Interviewer: What is the target?

Designer: A CopY family transcriptional regulator from Candidatus Roizmanbacteria, possibly just one domain of it.

Interviewer: Its sequence is: METRVLGDLEQQVMNIVWKCNGCSVRDVVIEIKKKKKIAYTTVATILQRLFDKKVVDRKVQKKGYWYFPRISKESYIKTLAKSFLQKMTHSFGDVAIASFAESLESLPKDKKKYLLQLLKNQK

The starting 63-residue minibinder is: NAEEKLEDVRFLRYQAEQLEDLLVDAAEEGELDISPEEIEKAFKSFDTGLDAMAEEIQKKANQ

Folding the sequences together gives this model.
């Protein structure tokens, strides 16, 4: 099973789905339109794609579907962090991991530890 | 080759941006014990490191 990293627009849609926890295509359209133009059919296609990828679930509600997150935001952050760290190691080796850790030096020690623990998916 | 490595840097930058966006959003919602500003500062520092890596790859390719 391959780790699935969402596209930019897919991630924007999921950020809304995580907040509403049971929303229609129109609910998502309304939220995105606060920041940019988007077509109803584009959002509907993206939600269908997320359902096909088992990232969201859905139930029949009135005249359409009511979408729910199937994975938590926290779980997806860990998946994305794992993919990010794996790409660093694969492409540039352990030196890249050290460079990323160095980039966190601007953080207080407890915040650096917290962030690194959040991003690591293993003990 | 240099072209593949530069593409890898672009992809890694994309992944870092996606991760930063989610972390910032979670922090703004009060879900993390770290501020959006702290996250943004750390990822900006990392982005600068990626620029340096890409520059070094390009320099070596030009030699």
């Amino acid at each position: 099973m391959e780790t699935r990293v969402l596209g930019d627009l897919e991630q924007q849609v999921m950020n809304i789905v995580w907040k509403c926890n049971g929303c229609s295509v129109r609910d998502v359209v309304i939220e995105i339109k606060k920041k940019k133009k988007i077509a109803y059919t584009t959002v509907a296609t993206i939600l269908q794609r997320l359902f096909d990828k088992k990232v969201v679930d859905r139930k029949v509600q009135k005249k359409g579907y009511w979408y729910f997150p199937r994975i938590s935001k926290e779980s997806y952050i860990k998946t994305l962090a794992k993919s990010f760290l794996q790409k660093m190691t694969h492409s540039f080796g352990d030196v890249a991991i050290a460079s990323f850790a160095e980039s966190l030096e601007s953080l207080p020690k407890d915040k650096k530890k917290y962030l690194l623990q959040l991003l690591k998916n293993q003990k | 080759n240099a072209e593949e490595k530069l593409e890898d840097v672009r992809f890694l930058r994309y992944q870092a941006e996606q991760l930063e966006d989610l972390l910032v959003d979670a922090a703004e919602e009060g879900e993390l014990d770290i501020s959006p500003e702290e996250i943004e500062k750390a990822f900006k520092s990392f982005d600068t490191g990626l620029d340096a890596m890409a520059e070094e790859i390009q320099k070596k390719a030009n030699q």

Where do they meet?

Designer: On a mostly helical target surface, where hydrophobic residues such as Ile77, Phe84, Met88, Phe92 and Phe100 lie alongside several lysines. The binder covers it with two helices and their connecting loop. All structures and outcomes here are computed predictions; nothing is measured.

Interviewer: Each variant is compared with its parent, the best design so far. Characterise the outcome of Gln15Ala/Ala42Gln.

Designer: Greatly impaired predicted binding, with no reliable placement of the binder. In the parent's first helix, Gln15 hydrogen-bonds to target Ser83 and rests against Phe84; in its second, Ala42 grazes the target around Leu104. Losing the former contacts or crowding the latter spot could be responsible.

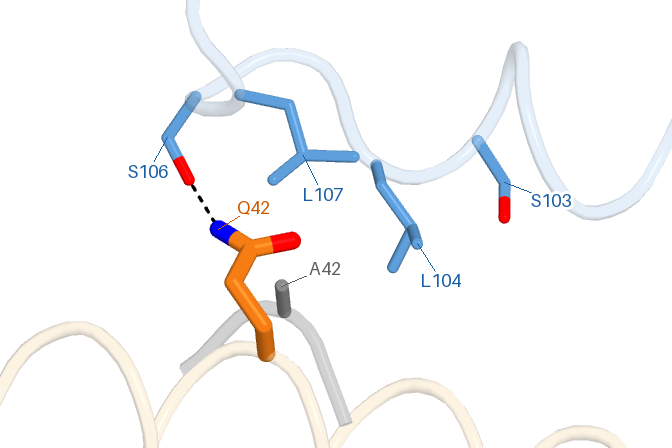
Ala42Gln, with the old side chain gray, the new orange, and target Ser103, Leu104, Ser106 and Leu107 blue. These views use one predicted model apiece and draw its polar contacts as dashes; the text follows the consensus of the predictions, so the two can differ.

Interviewer: Is binding enhanced or diminished in Asp8Glu/Ser45Pro?

Designer: Diminished, the prediction says. Glu8 keeps the hydrogen bond to target Ser91 but loses the Lys87 salt bridge and Phe92 contact. Pro45 still meets target Ser103, though proline may strain the second helix. Binder Gln18 also loses its hydrogen bonds to target Gln11.

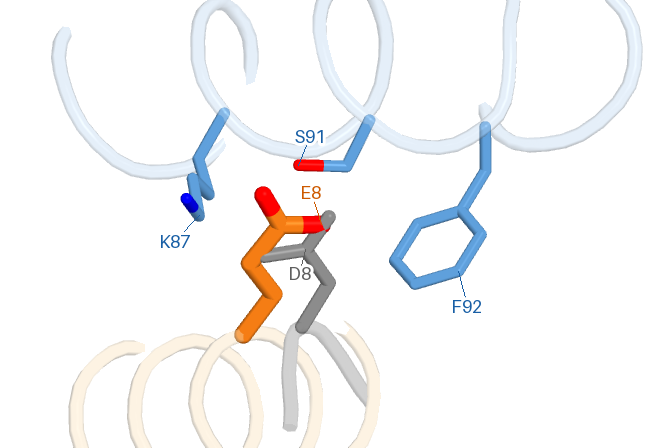
Asp8Glu beside target Lys87, Ser91 and Phe92.

Interviewer: Classify the effect of Asp25Glu/Glu29Leu on affinity.

Designer: Predicted to be affinity-reducing. Late in the first helix, Glu25 preserves the salt bridges to target Lys19 and Lys73, but Leu29 gives up its predecessor's bridge to Lys19. Leucine may be a poor match for this charged patch.

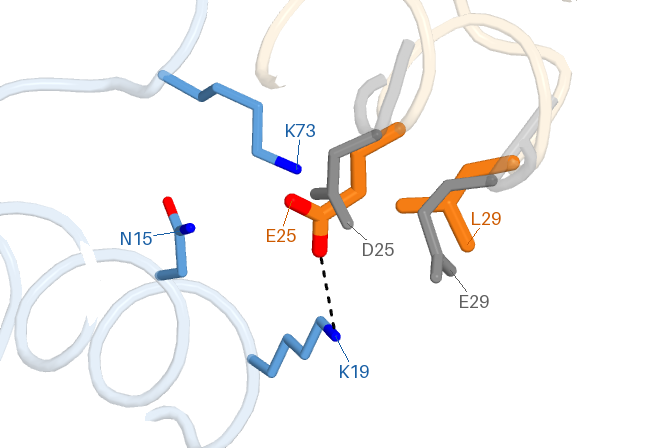
Asp25Glu/Glu29Leu near target Asn15, Lys19 and Lys73.

Interviewer: What's the binding outcome of Tyr14Ser/Gln15Leu?

Designer: A predicted improvement, making this the new parent. Ser14 drops a hydrogen bond to the backbone of target Asp8. Leu15 drops one to target Ser83 but sits against it and Phe84. Leucine plausibly suits that aromatic neighbour, though either mutation could supply the gain.

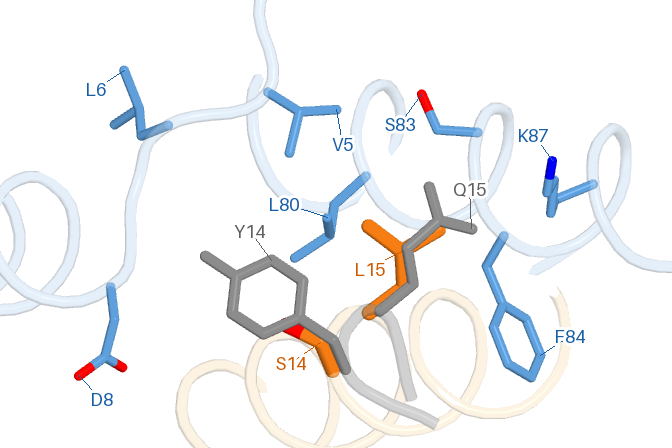
Tyr14Ser/Gln15Leu with target Asp8, Ser83, Phe84 and their neighbours.

Interviewer: Rate Leu12Val/Phe46Ser as a modification.

Designer: Very harmful to modelled binding. Binder Leu12 and Phe46 converge from separate helices on target Phe84 and Met88. Valine no longer reaches target Phe92, and serine retains only target Phe100, which probably hollows out the hydrophobic centre.

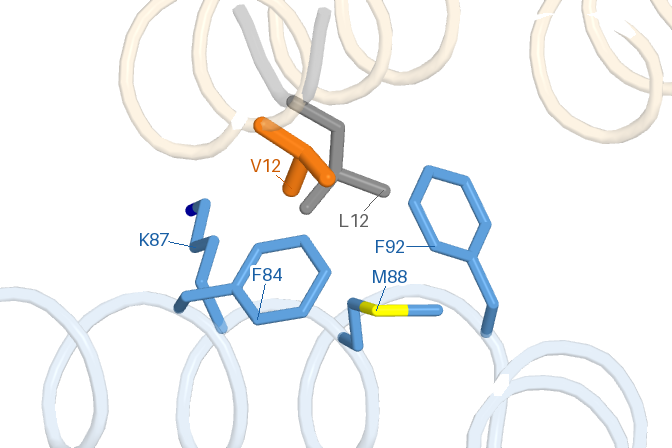
Leu12Val among target Phe84, Lys87, Met88 and Phe92.

Interviewer: Characterise Leu12Asp/Leu19Ile.

Designer: Severely impaired binding is predicted, and the binder's position becomes uncertain. Aspartate would put a charge into that same hydrophobic centre. Isoleucine meanwhile reshapes a first-helix side chain that fits against target Leu80, Ala81, Phe84 and Leu119.

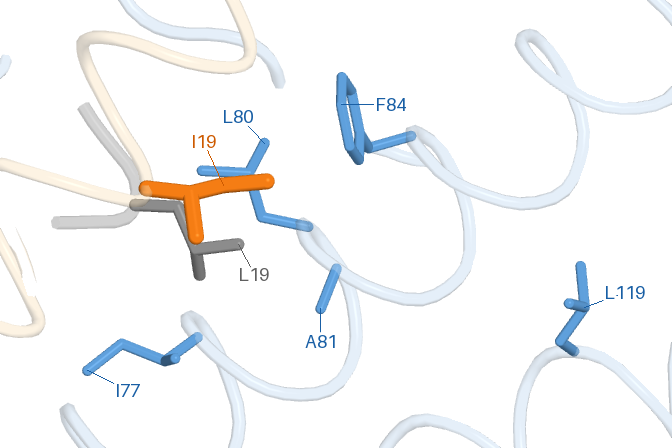
Leu19Ile among target Ile77, Leu80, Ala81, Phe84 and Leu119.

Interviewer: Does Ile34Leu/Glu38Arg strengthen or weaken binding?

Designer: It sharply weakens predicted binding, leaving no dependable complex to inspect. The parent's loop residue Ile34 nestles among target Leu107, Lys111, Tyr114 and Leu115, and its Glu38 also touches Leu107. Altered branching might spoil the fit, or arginine might repel Lys111.

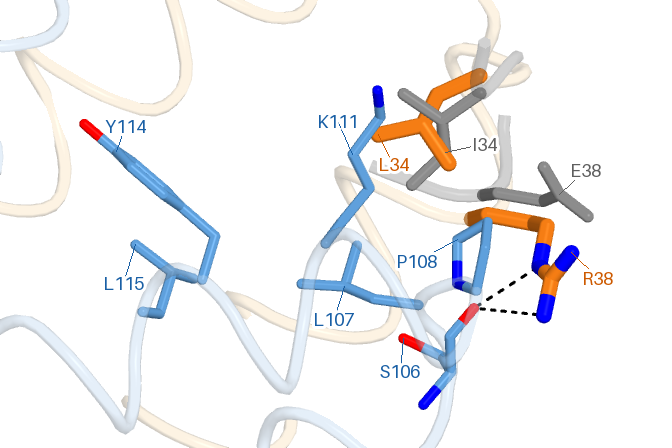
Ile34Leu/Glu38Arg near target Leu107, Lys111, Tyr114 and Leu115.

Interviewer: How would you classify Phe11Leu/Leu19Ile?

Designer: Affinity-reducing, as modelled. Leu11 keeps contact with target Lys87, but Ile19 loses target Ala81 and Leu119, and contacts gained elsewhere apparently don't compensate. Since this variant still docks with Ile19, aspartate was probably the greater problem in Leu12Asp/Leu19Ile.

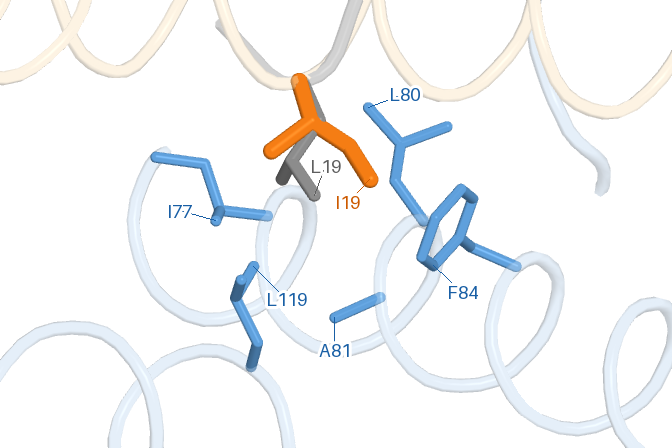
Leu19Ile facing target Leu80, Ala81, Phe84 and Leu119.

Interviewer: What's the outcome of Glu29Lys/Leu32Tyr?

Designer: A large predicted reduction in binding, without a trustworthy arrangement. Lys29 would bring positive charge near target Lys19, while tyrosine may be too bulky where the loop's Leu32 meets target Leu118.

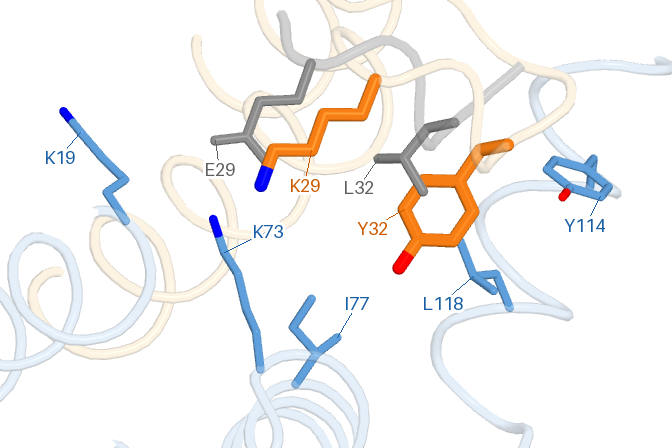
Glu29Lys/Leu32Tyr near target Lys19, Lys73, Tyr114 and Leu118.

Interviewer: Rate Lys5Arg/Ile34Ser.

Designer: Very harmful to expected binding; the binder finds no convincing position. Its Lys5 only brushes target Phe92, and arginine conserves the charge. I therefore suspect Ser34, too small and polar to replace isoleucine against target Leu107 and Leu115.

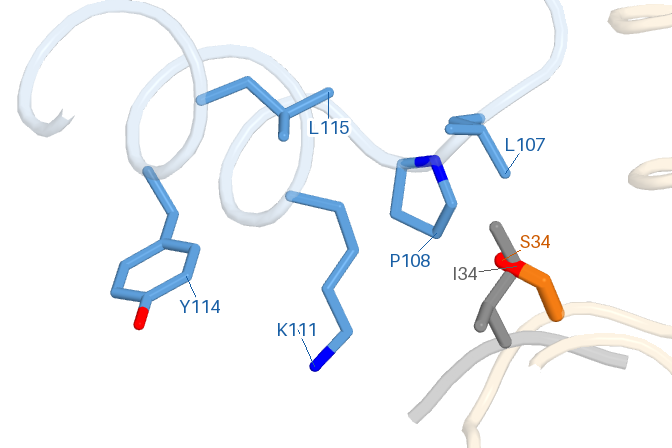
Ile34Ser beside target Leu107, Lys111, Tyr114 and Leu115.

Interviewer: Characterise the result of Glu38Asp/Ser45Asn.

Designer: Essentially unchanged predicted binding, so the parent stays. Asp38 still touches target Leu107. Asn45 adds a hydrogen bond to the backbone of target Ser103, with no evident net benefit.

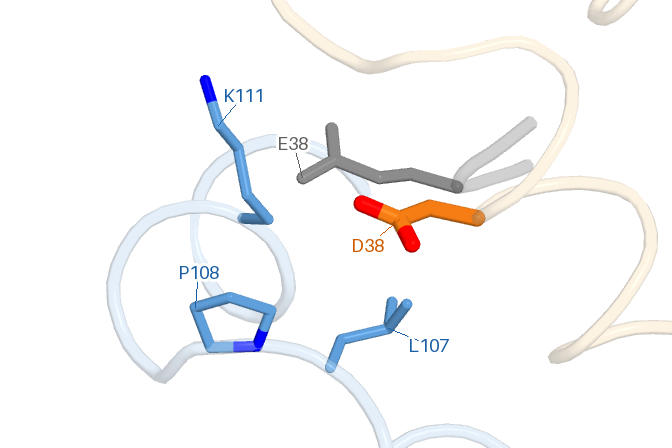
Glu38Asp beside target Leu107, Pro108 and Lys111.

Interviewer: Is binding enhanced or diminished in Leu19Gln/Asp33Asn?

Designer: Greatly diminished in the prediction, with no settled binding mode. Gln19 would bring a polar amide among target Leu80, Phe84 and Leu119. In the loop, neutral Asn33 cannot keep aspartate's salt bridge to target Lys111. Both could contribute.

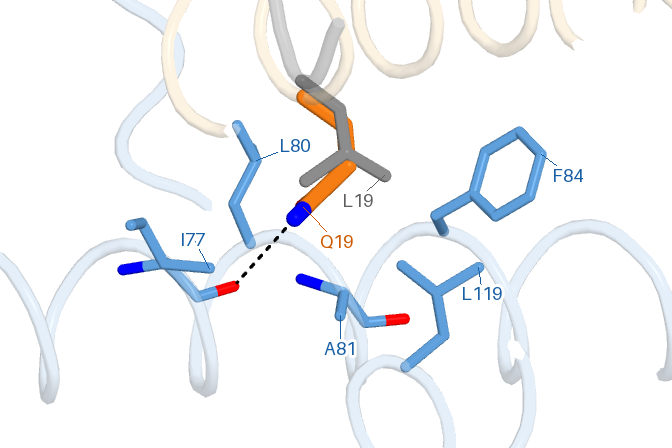
Leu19Gln among target Leu80, Ala81, Phe84 and Leu119.

Interviewer: Classify Leu22Tyr/Glu31Tyr.

Designer: Strongly affinity-reducing, by prediction. Tyr22 keeps leucine's contacts with target Gln11, Tyr76 and Ile77 and adds others, including a hydrogen bond to Asn15. However, binder Gln18 loses its backbone hydrogen bond to target Gln11, and binder Asp25 its bridge to target Lys19, so the ring may displace the first helix. The loop's position 31 only skims target Tyr114 either way.

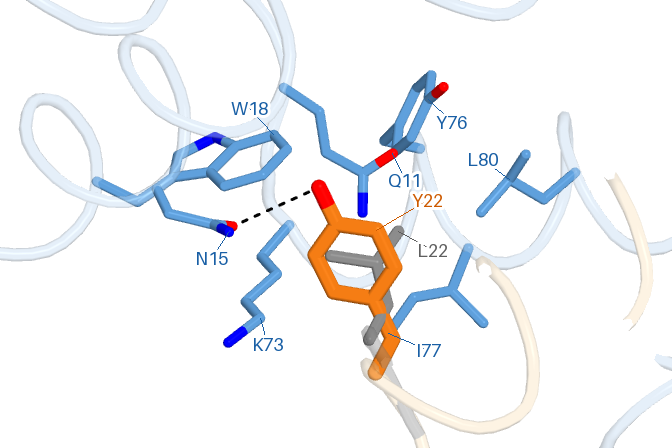
Leu22Tyr with target Gln11, Asn15, Trp18, Tyr76 and Ile77.

Interviewer: What's the outcome of Val9Phe/Glu31Tyr?

Designer: A reduction in computed binding. Phe9 meets target Phe92 as valine does, but binder Met53 loses its contact there, perhaps crowded out. Tyr31 hardly engages the target, yet it appears in this loss and the previous one, so it may share the blame.

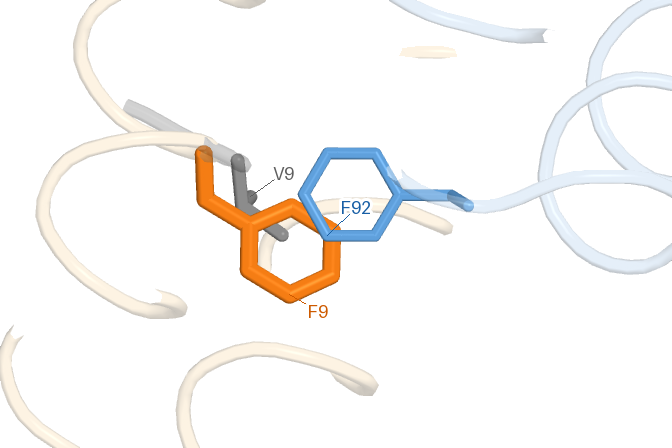
Val9Phe beside target Phe92.

Interviewer: Rate Lys41Leu/Gly49His.

Designer: Beneficial to predicted binding, and both mutations carry forward. Leu41 settles against target Ser106, which lysine only grazes. His49 reaches target Ser103, where glycine has no steady contact, and binder Ser45 gains a hydrogen bond to that serine's backbone. Replacing glycine may also steady the second helix.

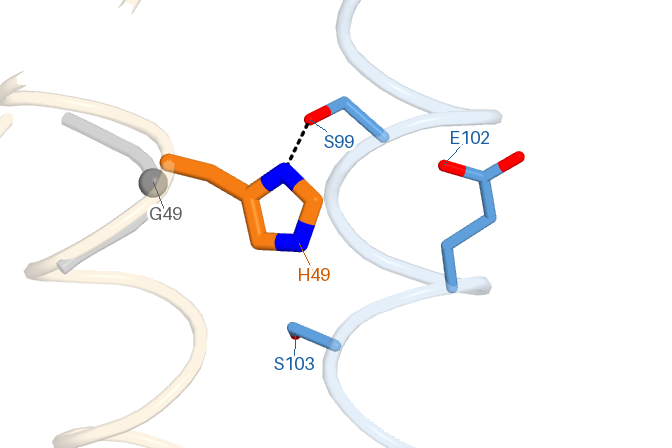
Gly49His near target Ser99, Glu102 and Ser103.

Interviewer: Characterise Phe11Tyr/Ser45Ala.

Designer: Improved predicted binding, so this becomes the parent. The contacts don't explain it: Tyr11 lies against target Lys87 as phenylalanine does, Ala45 touches target Ser103 without the hydrogen bond, and binder Phe46 loses Ser103. Alanine's preference for helices might help.

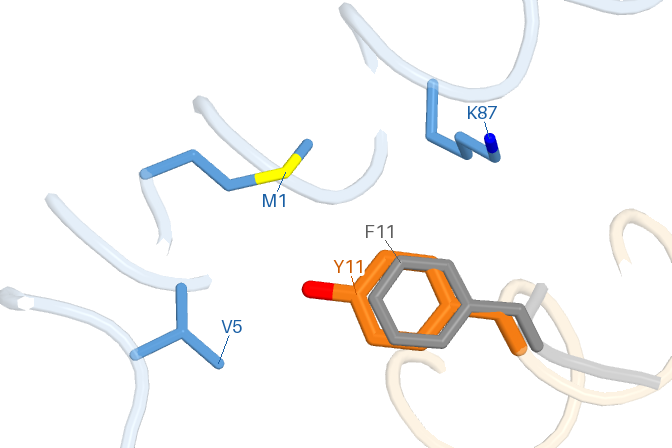
Phe11Tyr near target Met1, Val5 and Lys87.

Interviewer: Does Leu23Tyr/Glu38Gln strengthen or weaken binding?

Designer: It greatly weakens modelled binding. Tyr23 presses against target Ile77 and Leu118, which leucine only brushes, so the ring may overfill the space. Gln38 keeps target Leu107 but loses Lys111, and binder Leu15 loses target Lys87.

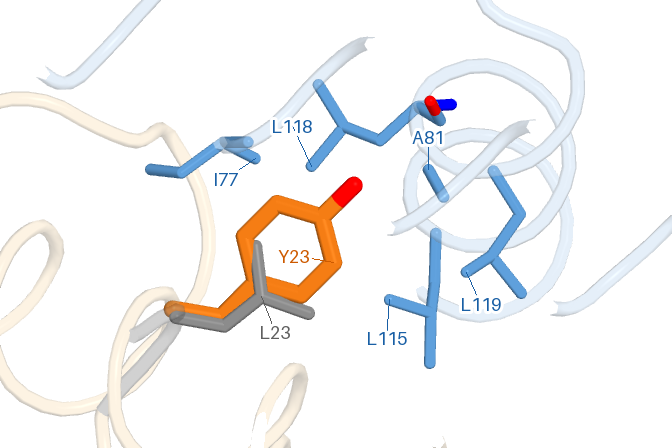
Leu23Tyr among target Ile77, Leu115, Leu118 and Leu119.

Interviewer: Classify Leu22Ile/Glu29Gln.

Designer: About neutral for predicted affinity, and neither mutation is kept. Ile22 trades target Gln11 for Trp18 and Lys73. Gln29 touches target Lys19 but forfeits the current parent's salt bridges to Lys19 and Lys73. New hydrogen bonds from binder Asp21 to target Gln11 and Asn15 may compensate.

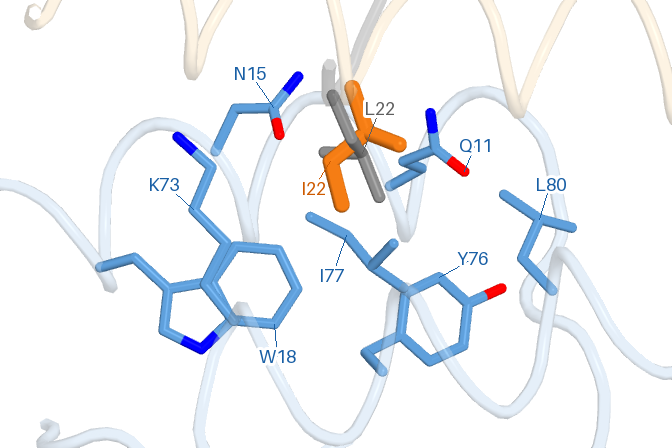
Leu22Ile with target Gln11, Trp18, Lys73, Tyr76 and Ile77.

Interviewer: Which design is best overall?

Designer: The one carrying Phe11Tyr/Tyr14Ser/Gln15Leu/Lys41Leu/Ser45Ala/Gly49His. It is predicted to bind far better than the start, with a confidently modelled interface. Its sequence is: NAEEKLEDVRYLRSLAEQLEDLLVDAAEEGELDISPEEIELAFKAFDTHLDAMAEEIQKKANQ

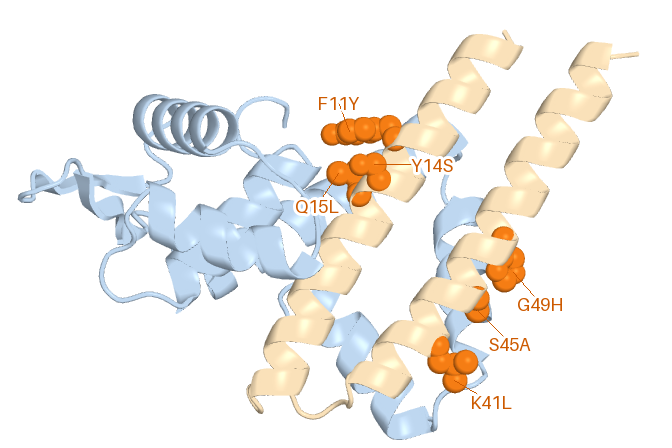
The final complex, with the target pale blue, the binder pale orange, and side chains that differ from the start as orange spheres.

Interviewer: What does this target want from a binder?

Designer: The predictions favor a hydrophobic centre: binder Leu12, Leu15, Leu19 and Phe46 around target Phe84, with the loop's Ile34 against target Tyr114 and Leu115. Around it, binder Asp8, Asp25, Glu29 and Asp33 pair with target lysines, although Gln29 is tolerated alongside Ile22. On the second helix, Leu41, Ala45 and His49 suit the surface at target Ser103 and Ser106.

Because the mutations come in pairs, individual roles remain inferences. Still, the predictions argue against small or polar replacements at binder positions 12, 19, 34 and 46, altered branching at 19 and 34, positive charge at 29 and 38, proline in the second helix, and aromatic rings at 9, 22, 23 and 32, even when a ring adds contacts.